# Mutating a minibinder against a NUDIX domain-containing protein

The target is a NUDIX domain-containing protein from Bacteroidota.

Target sequence: MEIKKFNIRVYGIVIHNKHVLLTDEFRLGMRMTKFPGGGLEFGEGTAHCLEREFREEIGQNIEIKEHIYTTDFFQPTRLLAEPQQLISIYYRVELRDYQRVPVSKKAFDFRELKEGVQSFRWIPLVDLKKETLTFPIDQKVIDIIKEKYFDEGSQV

Starting binder: MSDLFDFLVRQLGDQYSEEDIKRAMEAHPDFFLEFLVALQAIGSDDPEERKAVQDRFIEEVRKLLAEQ

Predicted complex (target, then binder):
């Protein structure tokens, strides 16, 4: 099957008090953990996409601080009706009000186990490891953010 | 991958052992990666595409298991 479509995903890395924000989700009968974000839509840029996604998912206005990473390798899937490849883009973002994020203290803290449910949690940056994240691209980003923000995560 | 493994056990555990499922995942890493990429590609609000992808994925996993 020939790949003829791009799919662009935009994610926000939120670091606060040496913790990083994660999203736990339930989709397709599967639990998963990822960074907050979503798909770029026609008519918006990547910054507006991320602002929209954070308003929709977390109820927060954000400030985009810097670009962290854009996919530099081929991410294909042929399992969709239109085979496509992904480009994943990661920014560091700051929230307007860190105290108002509706977070849980435990993973997968869902009131009901239903399609599309989300739960947010903070994890210490020093405790973030590859097995925490479901998707291989997010695991690569872990290495990048730990190296880049070393002083923010390693101070005890 | 443990979440994907648990999902596959729930879907196929009536027909295949956990060890057979694990062996298929270890033998075909690029195929299972493409499913994870598909999950990232699908928006949260497309139930017809979700079901189609899930059905197609499970059928391909059955083929891989039958070839072992």
């Amino acid at each position: 099957m020939e790949i003829k479509k791009f799919n662009i995903r935009v994610y926000g890395i939120v670091i606060h008090n040496k913790h990083v924000l994660l999203t736990d989700e339930f989709r397709l009968g599967m639990r998963m953990t990822k960074f907050p974000g979503g798909g770029l839509e026609f008519g918006e840029g990547t910054a507006h996409c991320l602002e929209r996604e954070f308003r929709e998912e977390i109820g927060q206005n954000i400030e985009i601080k810097e670009h962290i990473y854009t996919t530099d390798f081929f991410q294909p899937t042929r399992l969709l009706a239109e085979p496509q490849q992904l480009i994943s883009i990661y920014y560091r973002v700051e929230l307007r009000d860190y105290q108002r994020v509706p977070v849980s203290k435990k993973a997968f803290d869902f009131r009901e186990l239903k399609e599309g449910v989300q739960s947010f949690r903070w994890i210490p940056l020093v405790d973030l490891k590859k097995e925490t994240l479901t998707f291989p691209i997010d695991q690569k980003v872990i290495d990048i953010i730990k190296e880049k923000y070393f002083d923010e995560g390693s101070q005890v | 991958m443990s979440d994907l493994f648990d999902f596959l056990v729930r879907q196929l555990g009536d027909q295949y052992s956990e060890e057979d499922i694990k062996r298929a995942m270890e033998a075909h890493p690029d195929f299972f990666l493409e499913f994870l990429v598909a999950l990232q590609a699908i928006g949260s609000d497309d139930p017809e595409e979700r079901k189609a992808v899930q059905d197609r994925f499970i059928e391909e996993v059955r083929k891989l298991l039958a070839e072992q």

All structures and binding effects here are computed predictions, not measurements.

## p.Val37Glu and p.Glu49Gln

Together, p.Val37Glu and p.Glu49Gln are predicted to strongly destabilize the complex relative to the starting binder, our first reference. Val37, in the binder's third helix, nestles against target Pro76, Thr77 and Leu86, whereas glutamate touches only Gln75. In helix 4, Gln49 keeps target Leu80 but loses a hydrogen bond to Ala81's backbone. Putting charge in a greasy spot is a plausible cost, though neither mutation is tested alone.

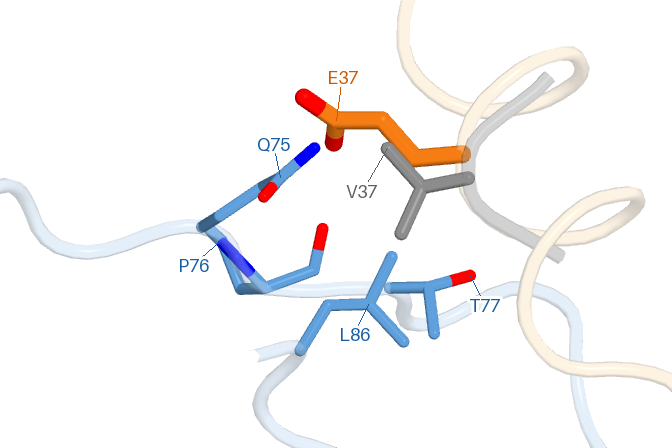
p.Val37Glu, with the old side chain gray, the new one orange, and target Gln75, Pro76, Thr77 and Leu86 blue. These views use one predicted model apiece and draw its polar contacts as dashes; the text counts only contacts that most of the models share.

## p.Glu34Gln

The predicted effect of p.Glu34Gln is negative. Glu34, in helix 3, grips a target loop: it rests on Pro76 and Thr77, hydrogen-bonds to Thr77 and Arg78, and forms a salt bridge with Arg78. Glutamine merely grazes target Leu79. The side chains are similar in size, so the missing charge probably matters.

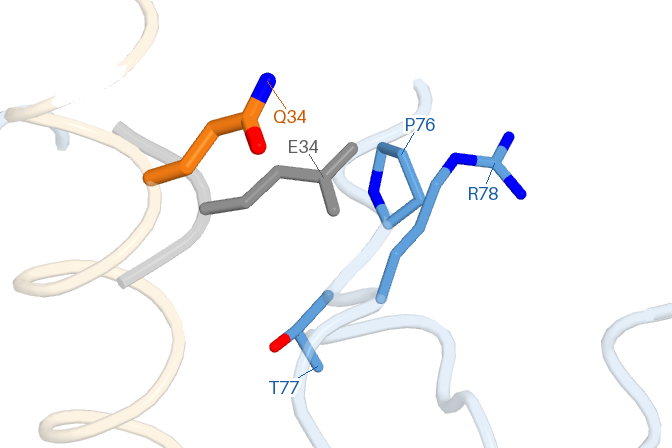
p.Glu34Gln beside target Pro76, Thr77 and Arg78.

## p.Ala38Leu and p.Gly43Trp

Combining p.Ala38Leu with p.Gly43Trp leaves predicted stability about level, so the reference stays. Leu38 adds target Ala81 to alanine's contacts. Trp43, in the loop after helix 3, hydrogen-bonds to target Glu25 and spreads over a patch including Met30, Met32 and Phe135. Binder Glu34 loses some of its grip, however, which may offset the added surface.

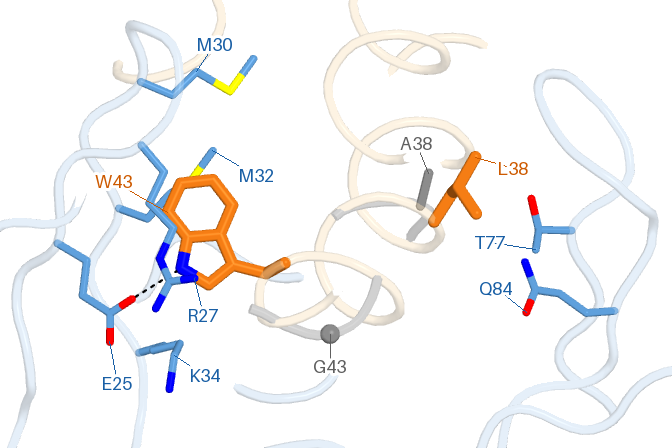
p.Gly43Trp and p.Ala38Leu near target Glu25, Met30, Met32 and Thr77, with the old binder overlaid on the new pose.

## p.Glu49Ser and p.Arg50His

The helix 4 pair p.Glu49Ser and p.Arg50His is predicted to be roughly neutral and is not kept. Ser49 lets go of target Leu80 and Ala81. His50 stays against target Leu28 and replaces the Glu115 salt bridge with a hydrogen bond. Neither original charge appears essential.

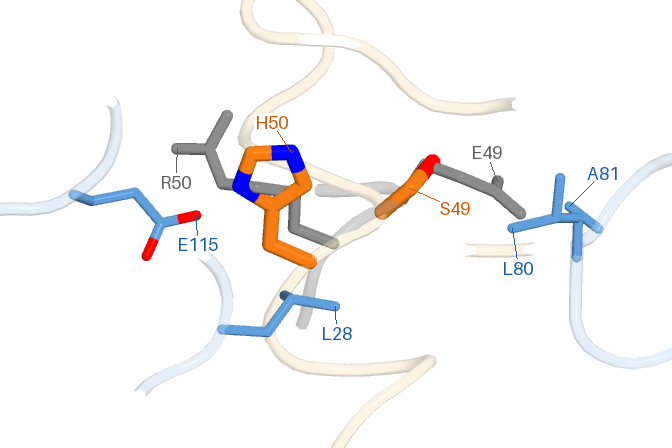
p.Arg50His and p.Glu49Ser with target Leu28, Leu80, Ala81 and Glu115.

## p.Glu34Arg

Reversing a charge with p.Glu34Arg gives a predicted loss. Like glutamine, arginine gives up the bonds to target Thr77 and Arg78 and only brushes Leu79. This again suggests that the loop prefers an acidic partner.

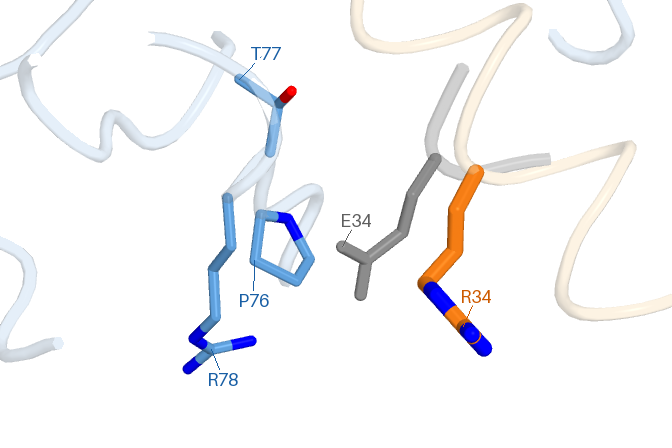
p.Glu34Arg beside target Pro76, Thr77 and Arg78.

## p.Glu34Leu and p.Gln40Ile

The mutant carrying p.Glu34Leu and p.Gln40Ile shows a large predicted loss. Leu34 touches target Arg78 but makes none of glutamate's polar bonds. Further along helix 3, Ile40 lies against target Arg9, Leu86 and Phe135, without Gln40's backbone hydrogen bond to Arg9. Both positions trade polar bonds for nonpolar contact, and either may contribute.

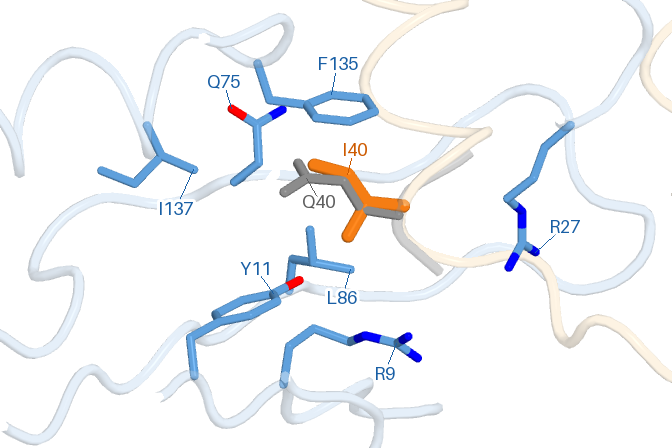
p.Gln40Ile among target Arg9, Tyr11, Leu86 and Phe135.

## p.Arg50Leu

On its own, p.Arg50Leu is predicted to stabilize the complex, and this mutant becomes the reference. Leucine keeps arginine's contact with target Leu28 and Glu115 while dropping the salt bridge, perhaps because Leu28 prefers a hydrophobic neighbor. Shifts in helix 1 may also count: binder Asp3 gains a salt bridge and hydrogen bond to target Arg31, while binder Phe7 and Arg10 lose their hold on target Gly29.

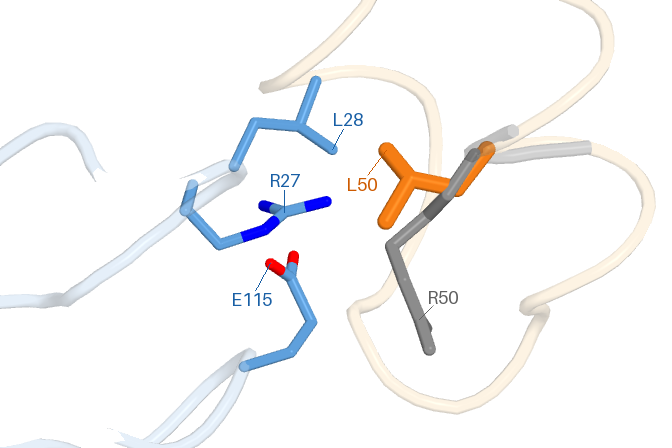
p.Arg50Leu with target Arg27, Leu28 and Glu115.

## p.Ala41Phe and p.Leu50Ala

For p.Ala41Phe with p.Leu50Ala, the predicted effect is strongly negative. At the end of helix 3, Phe41 reaches more of the target, including Thr77, Gln84 and Leu86, but forfeits alanine's backbone hydrogen bond to target Asn7. Ala50 retains target Leu28 and loses Glu115. Crowding at one site and thinner packing at the other could both be responsible.

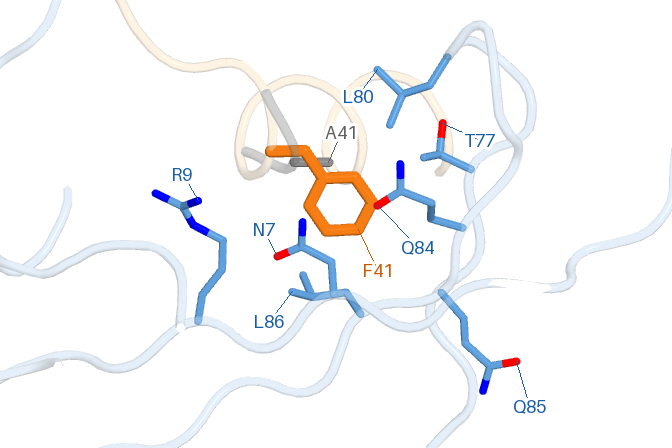
p.Ala41Phe among target Asn7, Thr77, Leu80, Gln84 and Leu86.

## p.Leu50Ala and p.Phe57Gln

Pairing p.Leu50Ala with p.Phe57Gln is predicted to destabilize the complex. Ala50 again falls short of target Glu115, and Gln57 hardly reaches target Leu79, where the phenylalanine ring rested. Both mutations strip hydrophobic surface from helix 4, a likely explanation.

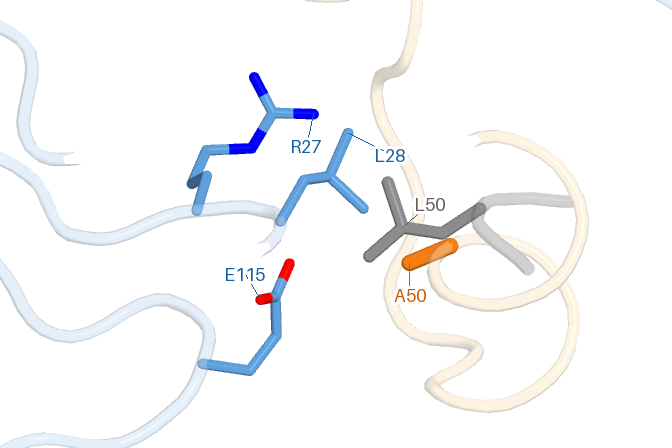
p.Leu50Ala with target Arg27, Leu28 and Glu115.

## p.Glu34Asp and p.Ile42Val

Shortening side chains with p.Glu34Asp and p.Ile42Val yields a predicted gain, and both join Leu50 in the reference. Asp34 lacks the salt bridge to target Arg78 but still bonds to its backbone, adding a side-chain hydrogen bond to Thr77 and contact with Leu79. In the binder's loop, Val42 preserves isoleucine's contacts with target Arg27 and Leu80. The contacts hint at a snugger fit for the shorter acid, but the gain belongs to the pair.

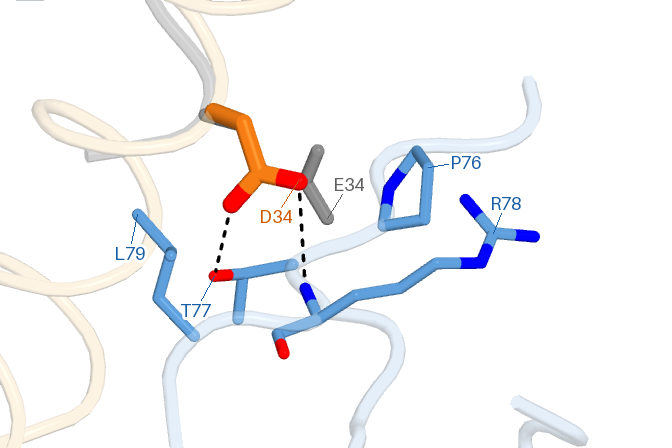
p.Glu34Asp beside target Pro76, Thr77, Arg78 and Leu79.

## p.Gln40Glu

Predicted stability hardly changes with p.Gln40Glu, so glutamine stays. Glu40 retains target Arg9 and Phe135, and adds a hydrogen bond to target Tyr11 and a salt bridge with target Lys34. The cost of pulling a charge out of water may cancel these bonds.

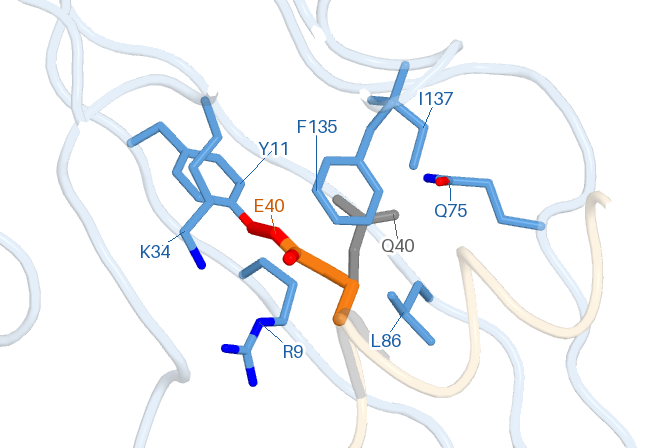
p.Gln40Glu among target Arg9, Tyr11, Lys34 and Phe135.

## p.Ala38Ser and p.Gln40Glu

When p.Ala38Ser accompanies p.Gln40Glu, the result is a predicted loss. Ser38 swaps alanine's packing against target Thr77 and Leu79 for a hydrogen bond to Leu79's backbone. Binder Asp34 loses its bonds to Thr77, and Glu40 bonds to target Tyr11 instead of Arg9. Since p.Gln40Glu alone is neutral, serine is the likely cause, perhaps by unsettling Asp34.

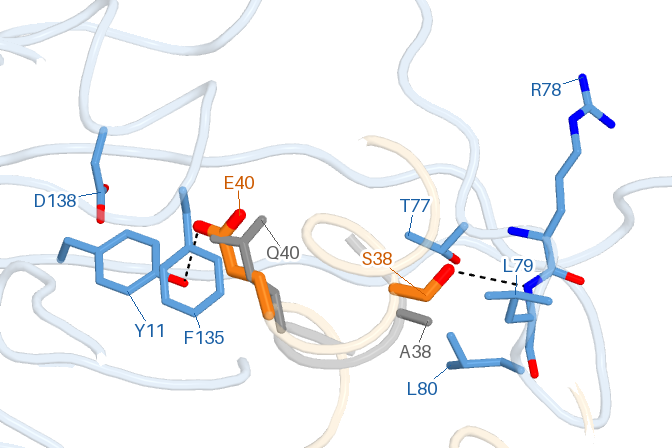
p.Gln40Glu and p.Ala38Ser with target Tyr11, Thr77, Leu79 and Phe135.

## p.Ala41His and p.Arg56Trp

Introducing p.Ala41His and p.Arg56Trp is predicted to destabilize the complex greatly. His41 keeps the backbone bond to target Asn7 and adds a hydrogen bond to Leu86, but leaves Leu80. In helix 4, Trp56 still touches target Leu79, yet loses arginine's hydrogen bond to it and the contact with Ala81. Bulk at position 41 is again suspect, although losing Arg56 could matter as much.

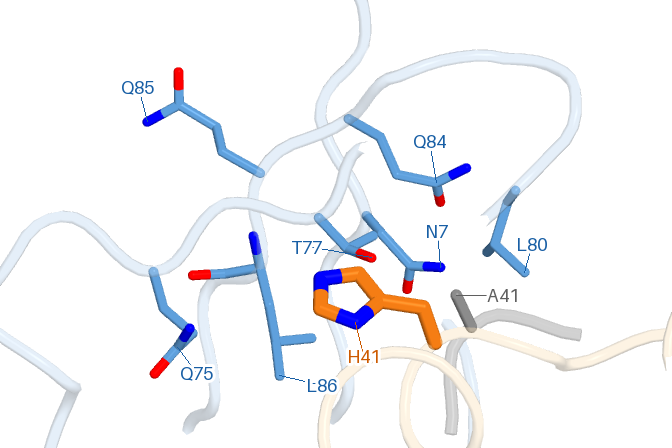
p.Ala41His among target Asn7, Thr77, Leu80, Gln84 and Leu86.

## p.Arg10Ala and p.Leu33Asp

Together, p.Arg10Ala and p.Leu33Asp have a negative predicted effect. Arg10, in helix 1, only skims target Leu28 and Gly29, and alanine makes no lasting contact. In helix 3, Asp33 meets target Pro136 as leucine did, but a charge probably suits that nonpolar ring poorly. Binder Asp3 also loses its bonds to target Arg31, leaving the cause uncertain.

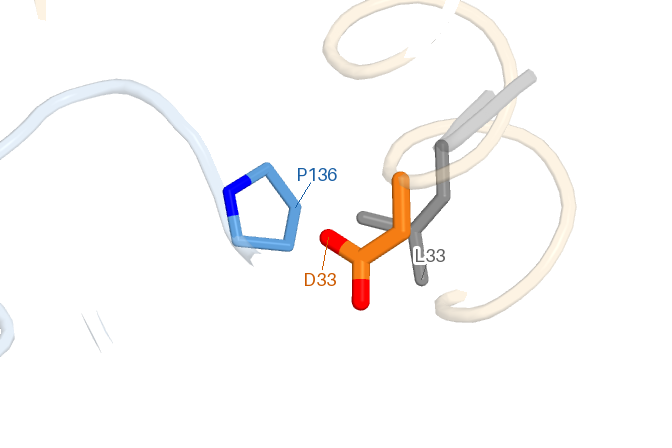
p.Leu33Asp next to target Pro136.

## p.Phe57Val

The mutation p.Phe57Val produces a predicted loss. Valine is hydrophobic, but it scarcely reaches target Leu79, which phenylalanine leans on. Glutamine falls similarly short, suggesting that this helix 4 position needs reach as well as a nonpolar surface.

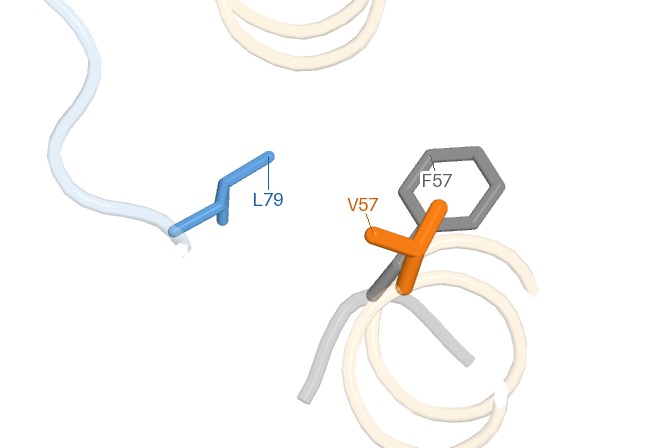
p.Phe57Val next to target Leu79.

## p.Ala38Ser and p.Leu39Val

The helix 3 pair p.Ala38Ser and p.Leu39Val is predicted to destabilize the complex. Val39 maintains leucine's contacts with target Arg27 and Met32. Ser38 again exchanges packing for a bond to target Leu79's backbone, and binder Asp34 again loses its bonds to target Thr77. The repeated pattern points toward serine without clearing valine.

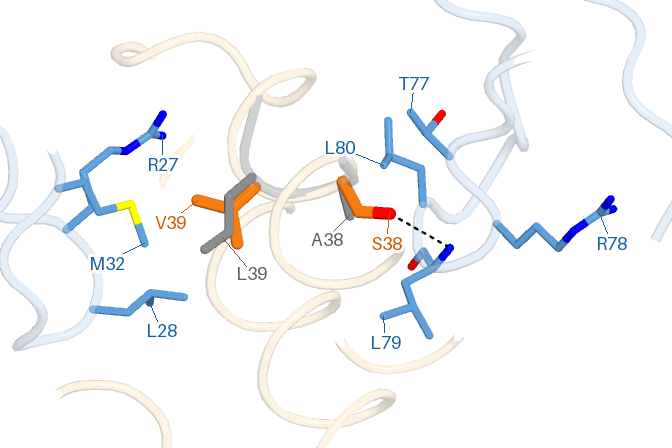
p.Leu39Val and p.Ala38Ser with target Arg27, Met32, Thr77 and Leu79.

## p.Gln54Arg

With p.Gln54Arg, the predicted effect is negligible, and the reference stands. Either side chain lies against target Leu28 from helix 4, and the added charge finds no partner on the target.

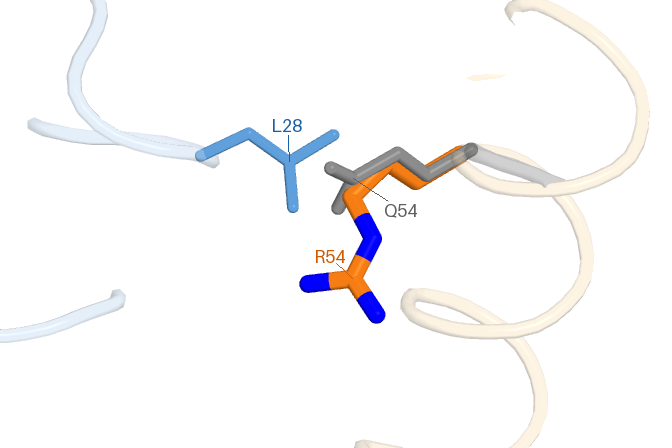
p.Gln54Arg next to target Leu28.

## What this target wants from a binder

The best design carries p.Glu34Asp, p.Ile42Val and p.Arg50Leu, a large predicted gain over the start.

Final binder: MSDLFDFLVRQLGDQYSEEDIKRAMEAHPDFFLDFLVALQAVGSDDPEELKAVQDRFIEEVRKLLAEQ

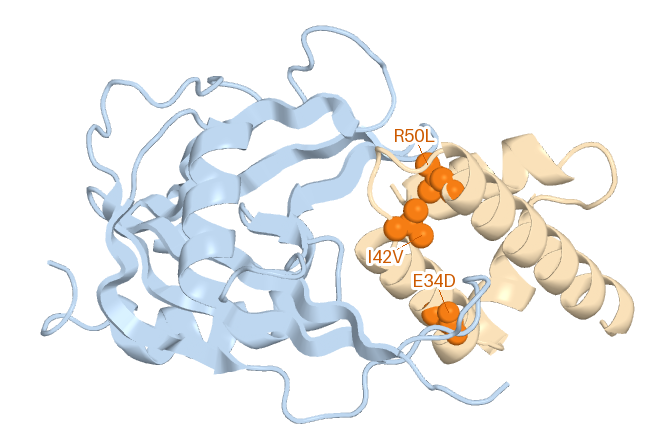
The final complex, with the target pale blue, the binder pale orange and the mutated side chains as orange spheres.

Binder helices 3 and 4 carry most of the modelled interface, gripping the target loop from Gln75 to Ala81, while binder Asp3 pairs with target Arg31. The predictions favor an acid at binder position 34 that hydrogen-bonds to that loop, with aspartate alongside Val42 doing best. They also favor leucine at 50 against target Leu28, and a large hydrophobic side chain at 57 against target Leu79. Less directly, paired mutations support keeping binder positions 33, 37 and 38 nonpolar, alanine at 41 and arginine at 56. Position 40 accepts glutamine or glutamate, and 54 glutamine or arginine.

The predictions disfavor removing the acid at 34, shrinking 57 and placing serine at 38. Charge at 33 or 37 and bulk at 41 also look risky. Extra contacts or salt bridges do not by themselves ensure a predicted gain.